# Antibody Fv variants against a Porphyromonas somerae glycosyltransferase family 2 protein

Target sequence: MVKSTNRMNTTKLLSIIIPAYNVAPYIGKCLDSCLNQDIPHEHYEIIVVDDGSKDDTALVVKQYCNEYPNISYHYQETVAHSSLGVLV

Starting Fv, numbered sequentially along each chain: VH: QVQLVQSGAEVKKPGASVKVSCKASGYDFTSYFMQWVRQAPGQGLEWMGEIFPSSVGGEYTENFKDRVTMTRDTSTSTVYMELSSLRSEDTAVYYCAREYVTPNLYAYFDVWGQGTLVTVSS VL: DIQMTQSPSSLSASVGDRVTITCGASENINNKLNWYQQKPGKAPKLLIYGASNLADGVPSRFSGSGSGTDFTLTISSLQPEDFATYYCQNYDTYPRTFGQGTKVEIK

Here is the predicted structure of the unmutated complex.
Amino acid sequence: MVKSTNRMNTTKLLSIIIPAYNVAPYIGKCLDSCLNQDIPHEHYEIIVVDDGSKDDTALVVKQYCNEYPNISYHYQETVAHSSLGVLV
Amino acid sequence: QVQLVQSGAEVKKPGASVKVSCKASGYDFTSYFMQWVRQAPGQGLEWMGEIFPSSVGGEYTENFKDRVTMTRDTSTSTVYMELSSLRSEDTAVYYCAREYVTPNLYAYFDVWGQGTLVTVSS
Amino acid sequence: DIQMTQSPSSLSASVGDRVTITCGASENINNKLNWYQQKPGKAPKLLIYGASNLADGVPSRFSGSGSGTDFTLTISSLQPEDFATYYCQNYDTYPRTFGQGTKVEIK
Repeated sequence: MVKSTNRMNTTKLLSIIIPAYNVAPYIGKCLDSCLNQDIPHEHYEIIVVDDGSKDDTALVVKQYCNEYPNISYHYQETVAHSSLGVLV
Repeated sequence: QVQLVQSGAEVKKPGASVKVSCKASGYDFTSYFMQWVRQAPGQGLEWMGEIFPSSVGGEYTENFKDRVTMTRDTSTSTVYMELSSLRSEDTAVYYCAREYVTPNLYAYFDVWGQGTLVTVSS
Repeated sequence: DIQMTQSPSSLSASVGDRVTITCGASENINNKLNWYQQKPGKAPKLLIYGASNLADGVPSRFSGSGSGTDFTLTISSLQPEDFATYYCQNYDTYPRTFGQGTKVEIK
């Protein structure tokens, strides 16, 4: 019996983490390079972490997310304080 | 066909929480940001925040950041918006909407859910 | 936050009238402005994106113009189905913000 074959869930072998801040002119080229791997896209992921960009960085990355399921985007504005369990 | 179907209307008391669901179909759920917009009776549209369904975090407006949590369940293609410490002024229709970004970097909410009325009354 | 101010808040018009709605941003939004139409009991519908681009399936009587902080939605010849509330939306930076809306009613 053949079940869901075109979109098999697979274990990611690699995570590429890209910190980003005001890099709209460059991030597309960076993502193109990350996508051009000898590994099927379902076996790795590309995670863009935006540190509060004010230019078109978010729009560029979102456009890639629309086209490439293995790209994700995380926005963070400011890390005011980190809490490590003991400091509620 | 791309579709967003929201959970049904809710009646809540002040201080309670509400969790509204938005089920997506007809597209790759994890490739598009999901937006939440509310509209109080007779009032305009207010953006609450967004979530990228492949992540656990979201971007929220200052007015909601202490009371809103957006989550998702990728196995059911569903996004959730939970609003806590409800007040009477939270009475509104709550919409989910998909954001589309064009190759030329235009961005807009191209598909909307039907809306969920949340009534907060004592 | 970028505030979006629409004018007027409401207007009455007859079929065939030319209708103009303005939207002012509190700072330059680099033409990253959308217009939505909403009919009672319905979700909003995209009309214009990026200040001046007509969305697919939207009649050509709708047009958008402006730049910087001053934007205009024009309906060249109002039709019965155009009686609705219109919202502008900023998408330049976070948070996304909407104008307060302009209700177009039958005169």

All structures and binding outcomes here are in silico predictions, not measurements.

## 1. VH D28E, VH L105V and VL K32Y

Adding VH D28E, VH L105V and VL K32Y to the starting design, the first template, should make binding far weaker. The variant has no reliable pose, so only the old contacts can be read. VH D28 has no lasting contact, VH L105 rests against target L59 and V60, and VL K32 touches L59 and forms a salt bridge with target D56. Shortening the leucine and removing the charge could both be costly, but their effects cannot be separated.

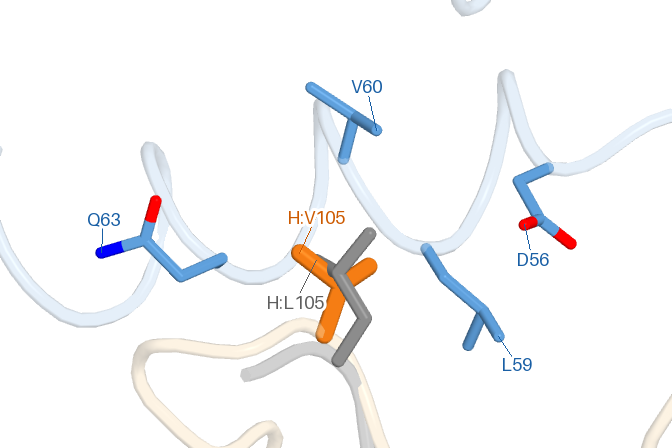
VH L105V near target D56, L59, V60 and Q63, with the old side chain gray, the new one orange and target residues blue. Dashes in these pictures mark polar contacts in a single prediction; only those that persist from model to model count as bonds in the text.

## 2. VH D28P, VH S31M and VH V101E

Variant VH D28P, S31M and V101E, modelled against the target, shows a large loss in affinity. Again no dependable pose emerges. In the template, VH S31 makes a backbone hydrogen bond with target N66, as does VH V101, which also lies against target K62 and Q63. Glutamate may be hard to bury in the valine's place, though the methionine or a proline-constrained CDR-H1 could also be responsible.

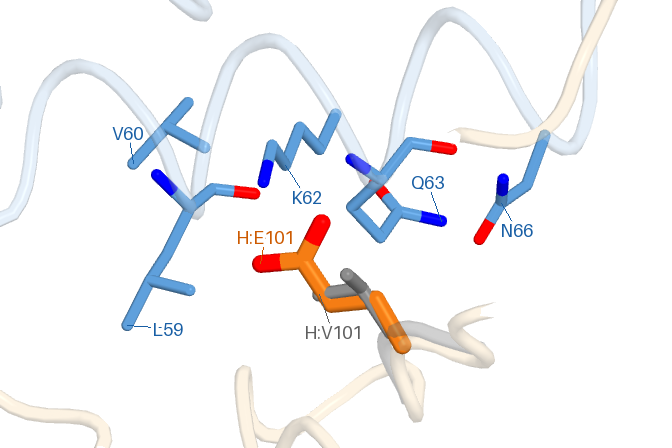
VH V101E, overlaid on the earlier pose, with target L59, V60, K62, Q63 and N66.

## 3. VH S31R

For binding to the target, VH S31R is predicted to be neutral. Arginine keeps the serine's contacts with target N66, including the hydrogen bond between backbones, which needs no particular side chain. It also reaches target P69, apparently too small an addition to matter. The template stays.

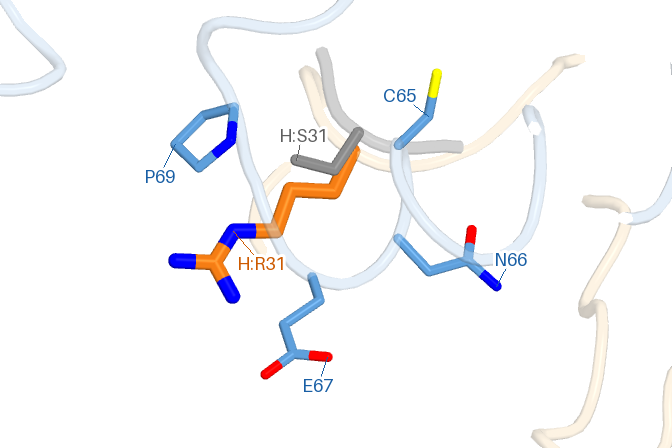
VH S31R beside target C65, N66, E67 and P69.

## 4. VH Y100I

The VH Y100I variant's affinity probably stays level with the template's. Tyrosine and isoleucine both only graze target N66, suggesting that the ring contributes little at this CDR-H3 position. Neighbouring VH V101 gains contact with target L59, but the starting design remains the template.

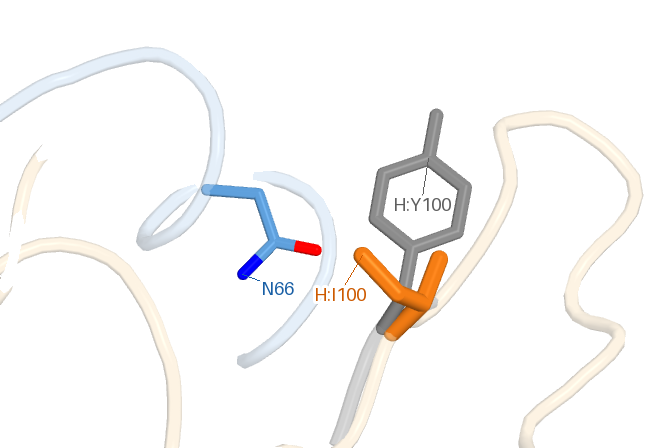
VH Y100I beside target N66.

## 5. VH S31R, VH Y100I and VH P103K

Put simply, VH S31R, Y100I and P103K together are expected to make this binder stick more tightly. Where VH P103 only brushed target Q63, the lysine forms a salt bridge with target E67. VH R31 adds hydrogen bonds to target N66 and leans on E67 and P69. VH I100 stays peripheral, and VH V101 again reaches target L59.

The first two changes are each neutral alone, which points to the new charge pair, although the lysine may need its companions. All three enter the template.

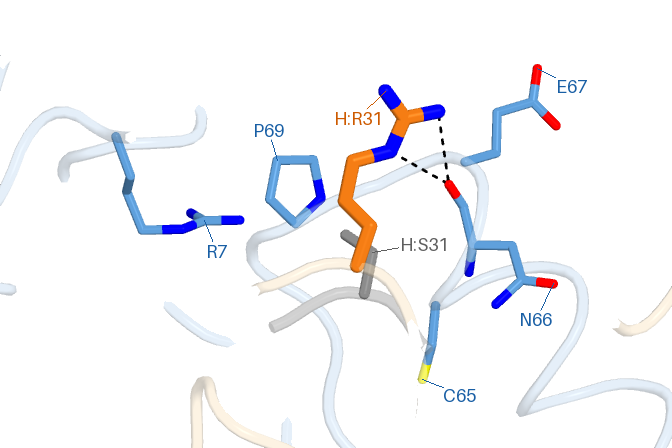
VH S31R with target R7, C65, N66, E67 and P69.

## 6. VH Y32T, VH I100P and VL R96F

Adding VH Y32T, VH I100P and VL R96F should make binding much weaker. The model cannot place this variant with confidence. In the template, VH Y32 lies against target N66, VH I100 scarcely meets it, and VL R96 sits near the like-charged target K62. Any relief from removing that repulsion seems outweighed, perhaps because the VH Y32 ring is lost, proline distorts CDR-H3, or the arginine has a structural role.

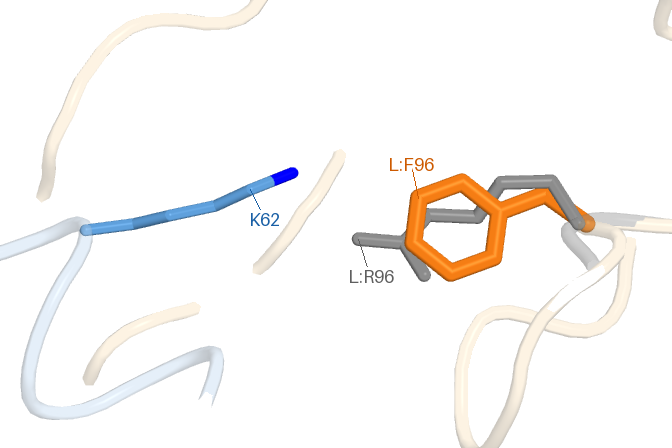
VL R96F, overlaid on the earlier pose, near target K62.

## 7. VL Y94R

Variant VL Y94R shows a computed gain in affinity. The CDR-L3 tyrosine hydrogen-bonds to target K62 and touches Y73 and Y75. Arginine keeps only the Y75 contact and brings a positive charge near K62. Arginine can stack well on aromatic rings, but these contacts do not explain the gain. The change joins the template.

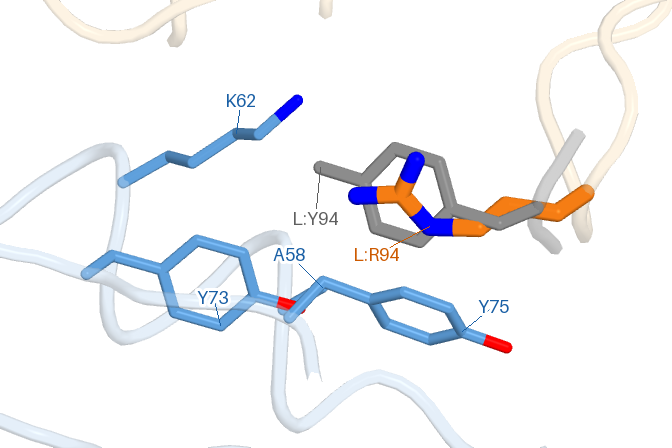
VL Y94R among target A58, K62, Y73 and Y75.

## 8. VH T30N, VH P53K and VL P95S

For binding to the target, the combination of VH T30N, VH P53K and VL P95S is predicted to be beneficial. None of the old residues has a persistent contact. Now VH K53, in CDR-H2, hydrogen-bonds to the backbone of target P69 and I71, where a loop meets a strand and carbonyl oxygens can accept a lysine's hydrogens. VH N30 just reaches P69.

VL S95 stays off the target, yet VL T93 now meets target K54 and VL R94 is no longer close to target K62, so CDR-L3 may have relaxed. Either region could supply the gain, and all three changes are carried forward.

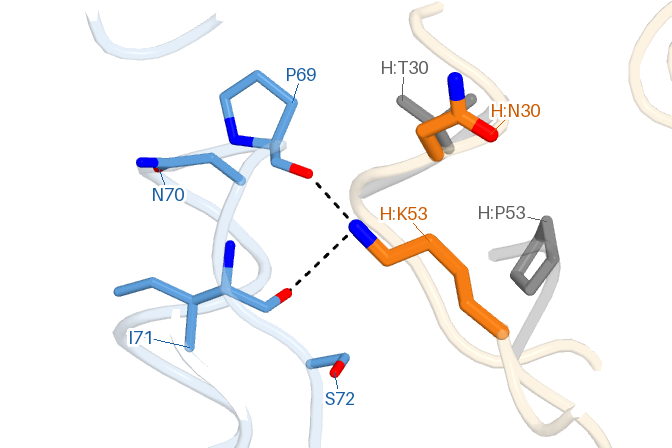
VH P53K and T30N, with the old binder overlaid on the new pose, near target P69, N70, I71 and S72.

## 9. VH R31S, VH K103P and VL S95P

With VH R31S, VH K103P and VL S95P, affinity probably sinks far below the template's. These reversions remove the salt bridge from VH 103 to target E67, along with the contact from VH 31 to target P69 and one of its hydrogen bonds to N66. VL T93 leaves target K54, and VL R94 again approaches target K62. That mirrors the previous variant and suggests VL 95 shapes its loop indirectly, though its share of the loss is unknown.

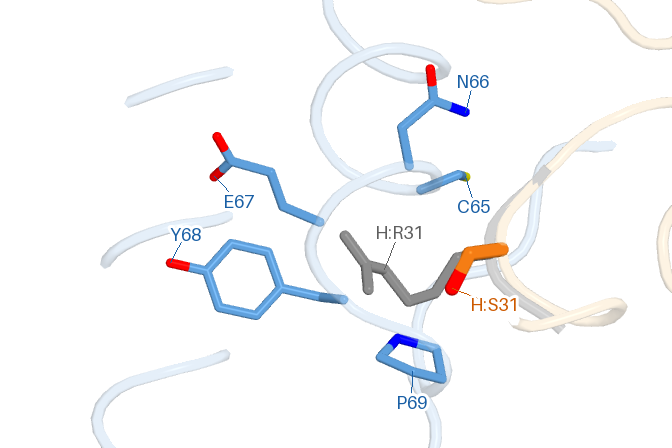
VH R31S beside target C65, N66, E67, Y68 and P69.

## 10. VH K103R

Put simply, VH K103R is expected to leave the binder sticking just as before. Arginine preserves the salt bridge with target E67, so a long, positive side chain of either kind seems sufficient. The template keeps lysine.

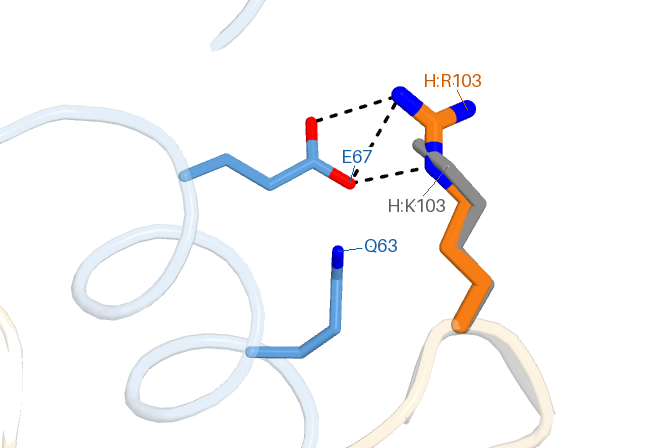
VH K103R near target Q63 and E67.

## 11. VH F52Y

Introducing VH F52Y should make binding no different. Phenylalanine sits against target C65 and S72, whereas tyrosine lies along Y73 and H74 and hydrogen-bonds to the Y75 backbone. VH F33 picks up target C65, and VH K53 swaps its bond to the P69 backbone for one to C65. The gains and losses appear to cancel, and the template is unchanged.

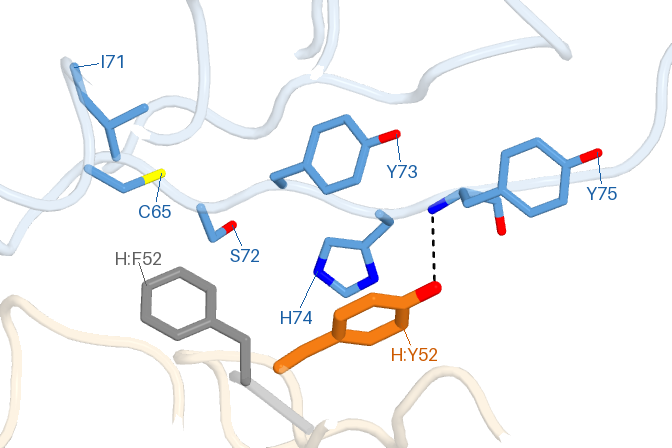
VH F52Y with target C65 and I71 through Y75.

## 12. VH I100W

Variant VH I100W gives a predicted loss in affinity. Tryptophan presses on target N66, which isoleucine only skims, but VH Y32 loses its own contact there. VH F52 also moves from target C65 and S72 to H74 and Y75, while VH F33 gains C65. Since tyrosine is tolerated at VH 100, the likely problem is that the larger double ring crowds its neighbours.

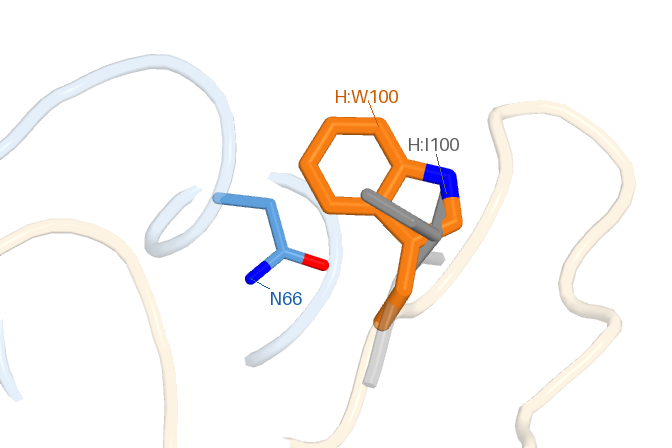
VH I100W beside target N66.

## 13. VH Y32H, VH T102V and VH K103S

For binding, the set VH Y32H, T102V and K103S is computed to be detrimental. VH H32 still meets target N66, and VH V102, like the threonine, is only marginally in touch with target Q63. VH S103, short and uncharged, gives up the salt bridge with target E67. That is a plausible cause but not an isolated one, as VH K53 also loses its bond to target P69 and VH F52 shifts toward H74 and Y75.

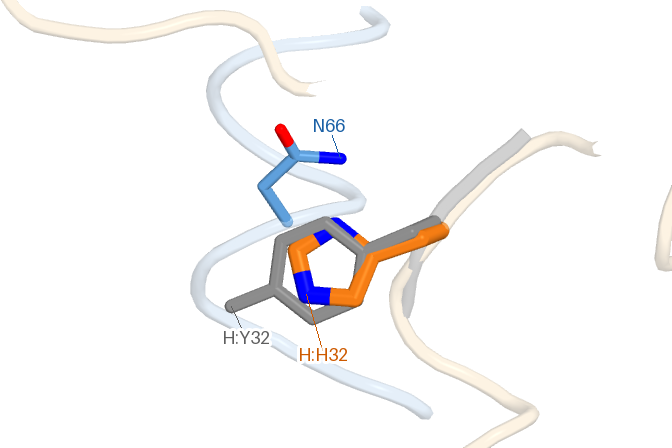
VH Y32H beside target N66.

## 14. VH Y32F, VH S54N and VL T93P

With VH Y32F, VH S54N and VL T93P, affinity probably stays level with the template's. VH F32 retains the contact with target N66, so the hydroxyl looks dispensable. VH 54 exchanges a glancing contact with target H74 for similarly light ones with P69, I71 and S72. VL P93 trades target K54 for D55 and L59. None of these changes is kept.

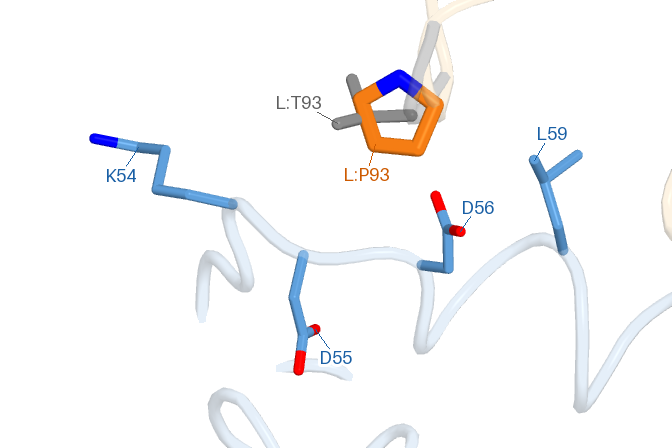
VL T93P near target K54, D55, D56 and L59.

## 15. VH V101E, VH K103N and VL T93Y

Put simply, VH V101E, VH K103N and VL T93Y are predicted to make the binder stick far less tightly. VH E101 adds a hydrogen bond to target N66 but loses the hydrophobic contact with L59 and forms no salt bridge with nearby K62. VH N103 rests on target Q63 instead of pairing with E67. VL Y93 keeps the contact with target K54, while VH F52 leaves target C65 and S72. A partly buried acid and a missing charge pair may both contribute.

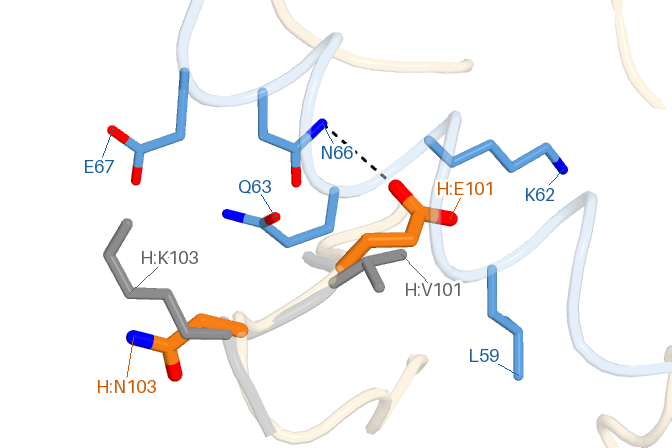
VH V101E and K103N with target L59, K62, Q63, N66 and E67.

## What the predictions favor

The best design is variant 8, which carries VH T30N, S31R, P53K, Y100I and P103K with VL Y94R and P95S. It has a confidently modelled interface and is predicted to bind far better than the start.

Final sequence: VH: QVQLVQSGAEVKKPGASVKVSCKASGYDFNRYFMQWVRQAPGQGLEWMGEIFKSSVGGEYTENFKDRVTMTRDTSTSTVYMELSSLRSEDTAVYYCAREIVTKNLYAYFDVWGQGTLVTVSS VL: DIQMTQSPSSLSASVGDRVTITCGASENINNKLNWYQQKPGKAPKLLIYGASNLADGVPSRFSGSGSGTDFTLTISSLQPEDFATYYCQNYDTRSRTFGQGTKVEIK

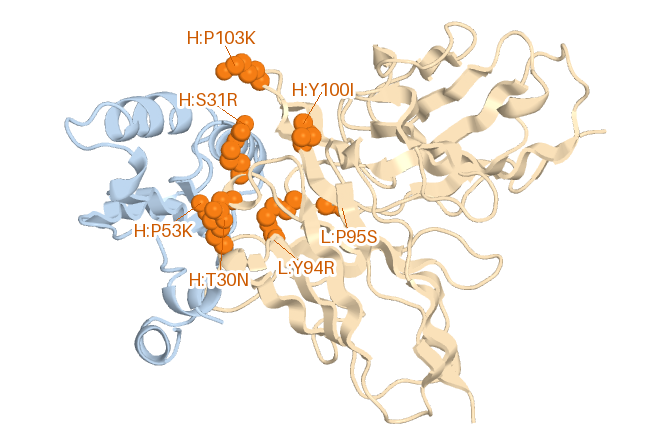
The final complex, with the target pale blue, the binder pale orange and side chains that differ from the start as orange spheres.

The predictions favor complementary charges along the target's helical face. VH E50 and E99, never varied, pair with target K62, VL K32 pairs with target D56, and lysine or arginine at VH 103 pairs with target E67. Among these charges, VH V101, VH L105 and VL Y91 provide nonpolar cover for target L59, with the leucine also covering V60.

Target N66 takes backbone hydrogen bonds from VH R31 and V101 and a ring at VH 32. Toward the strand, the favored design has aromatics at VH 33 and 52, a hydrogen-bond donor at VH 53 for the backbone of target P69 and I71, and arginine at VL 94 against target Y75, with serine rather than proline beside it.

The clearest change to avoid is tryptophan at VH 100. Glutamate at VH 101, loss of the positive charge at VH 103 or VL 32, and smaller side chains such as VH T32 or V105 also accompany weaker predicted binding, though only in combination with other changes.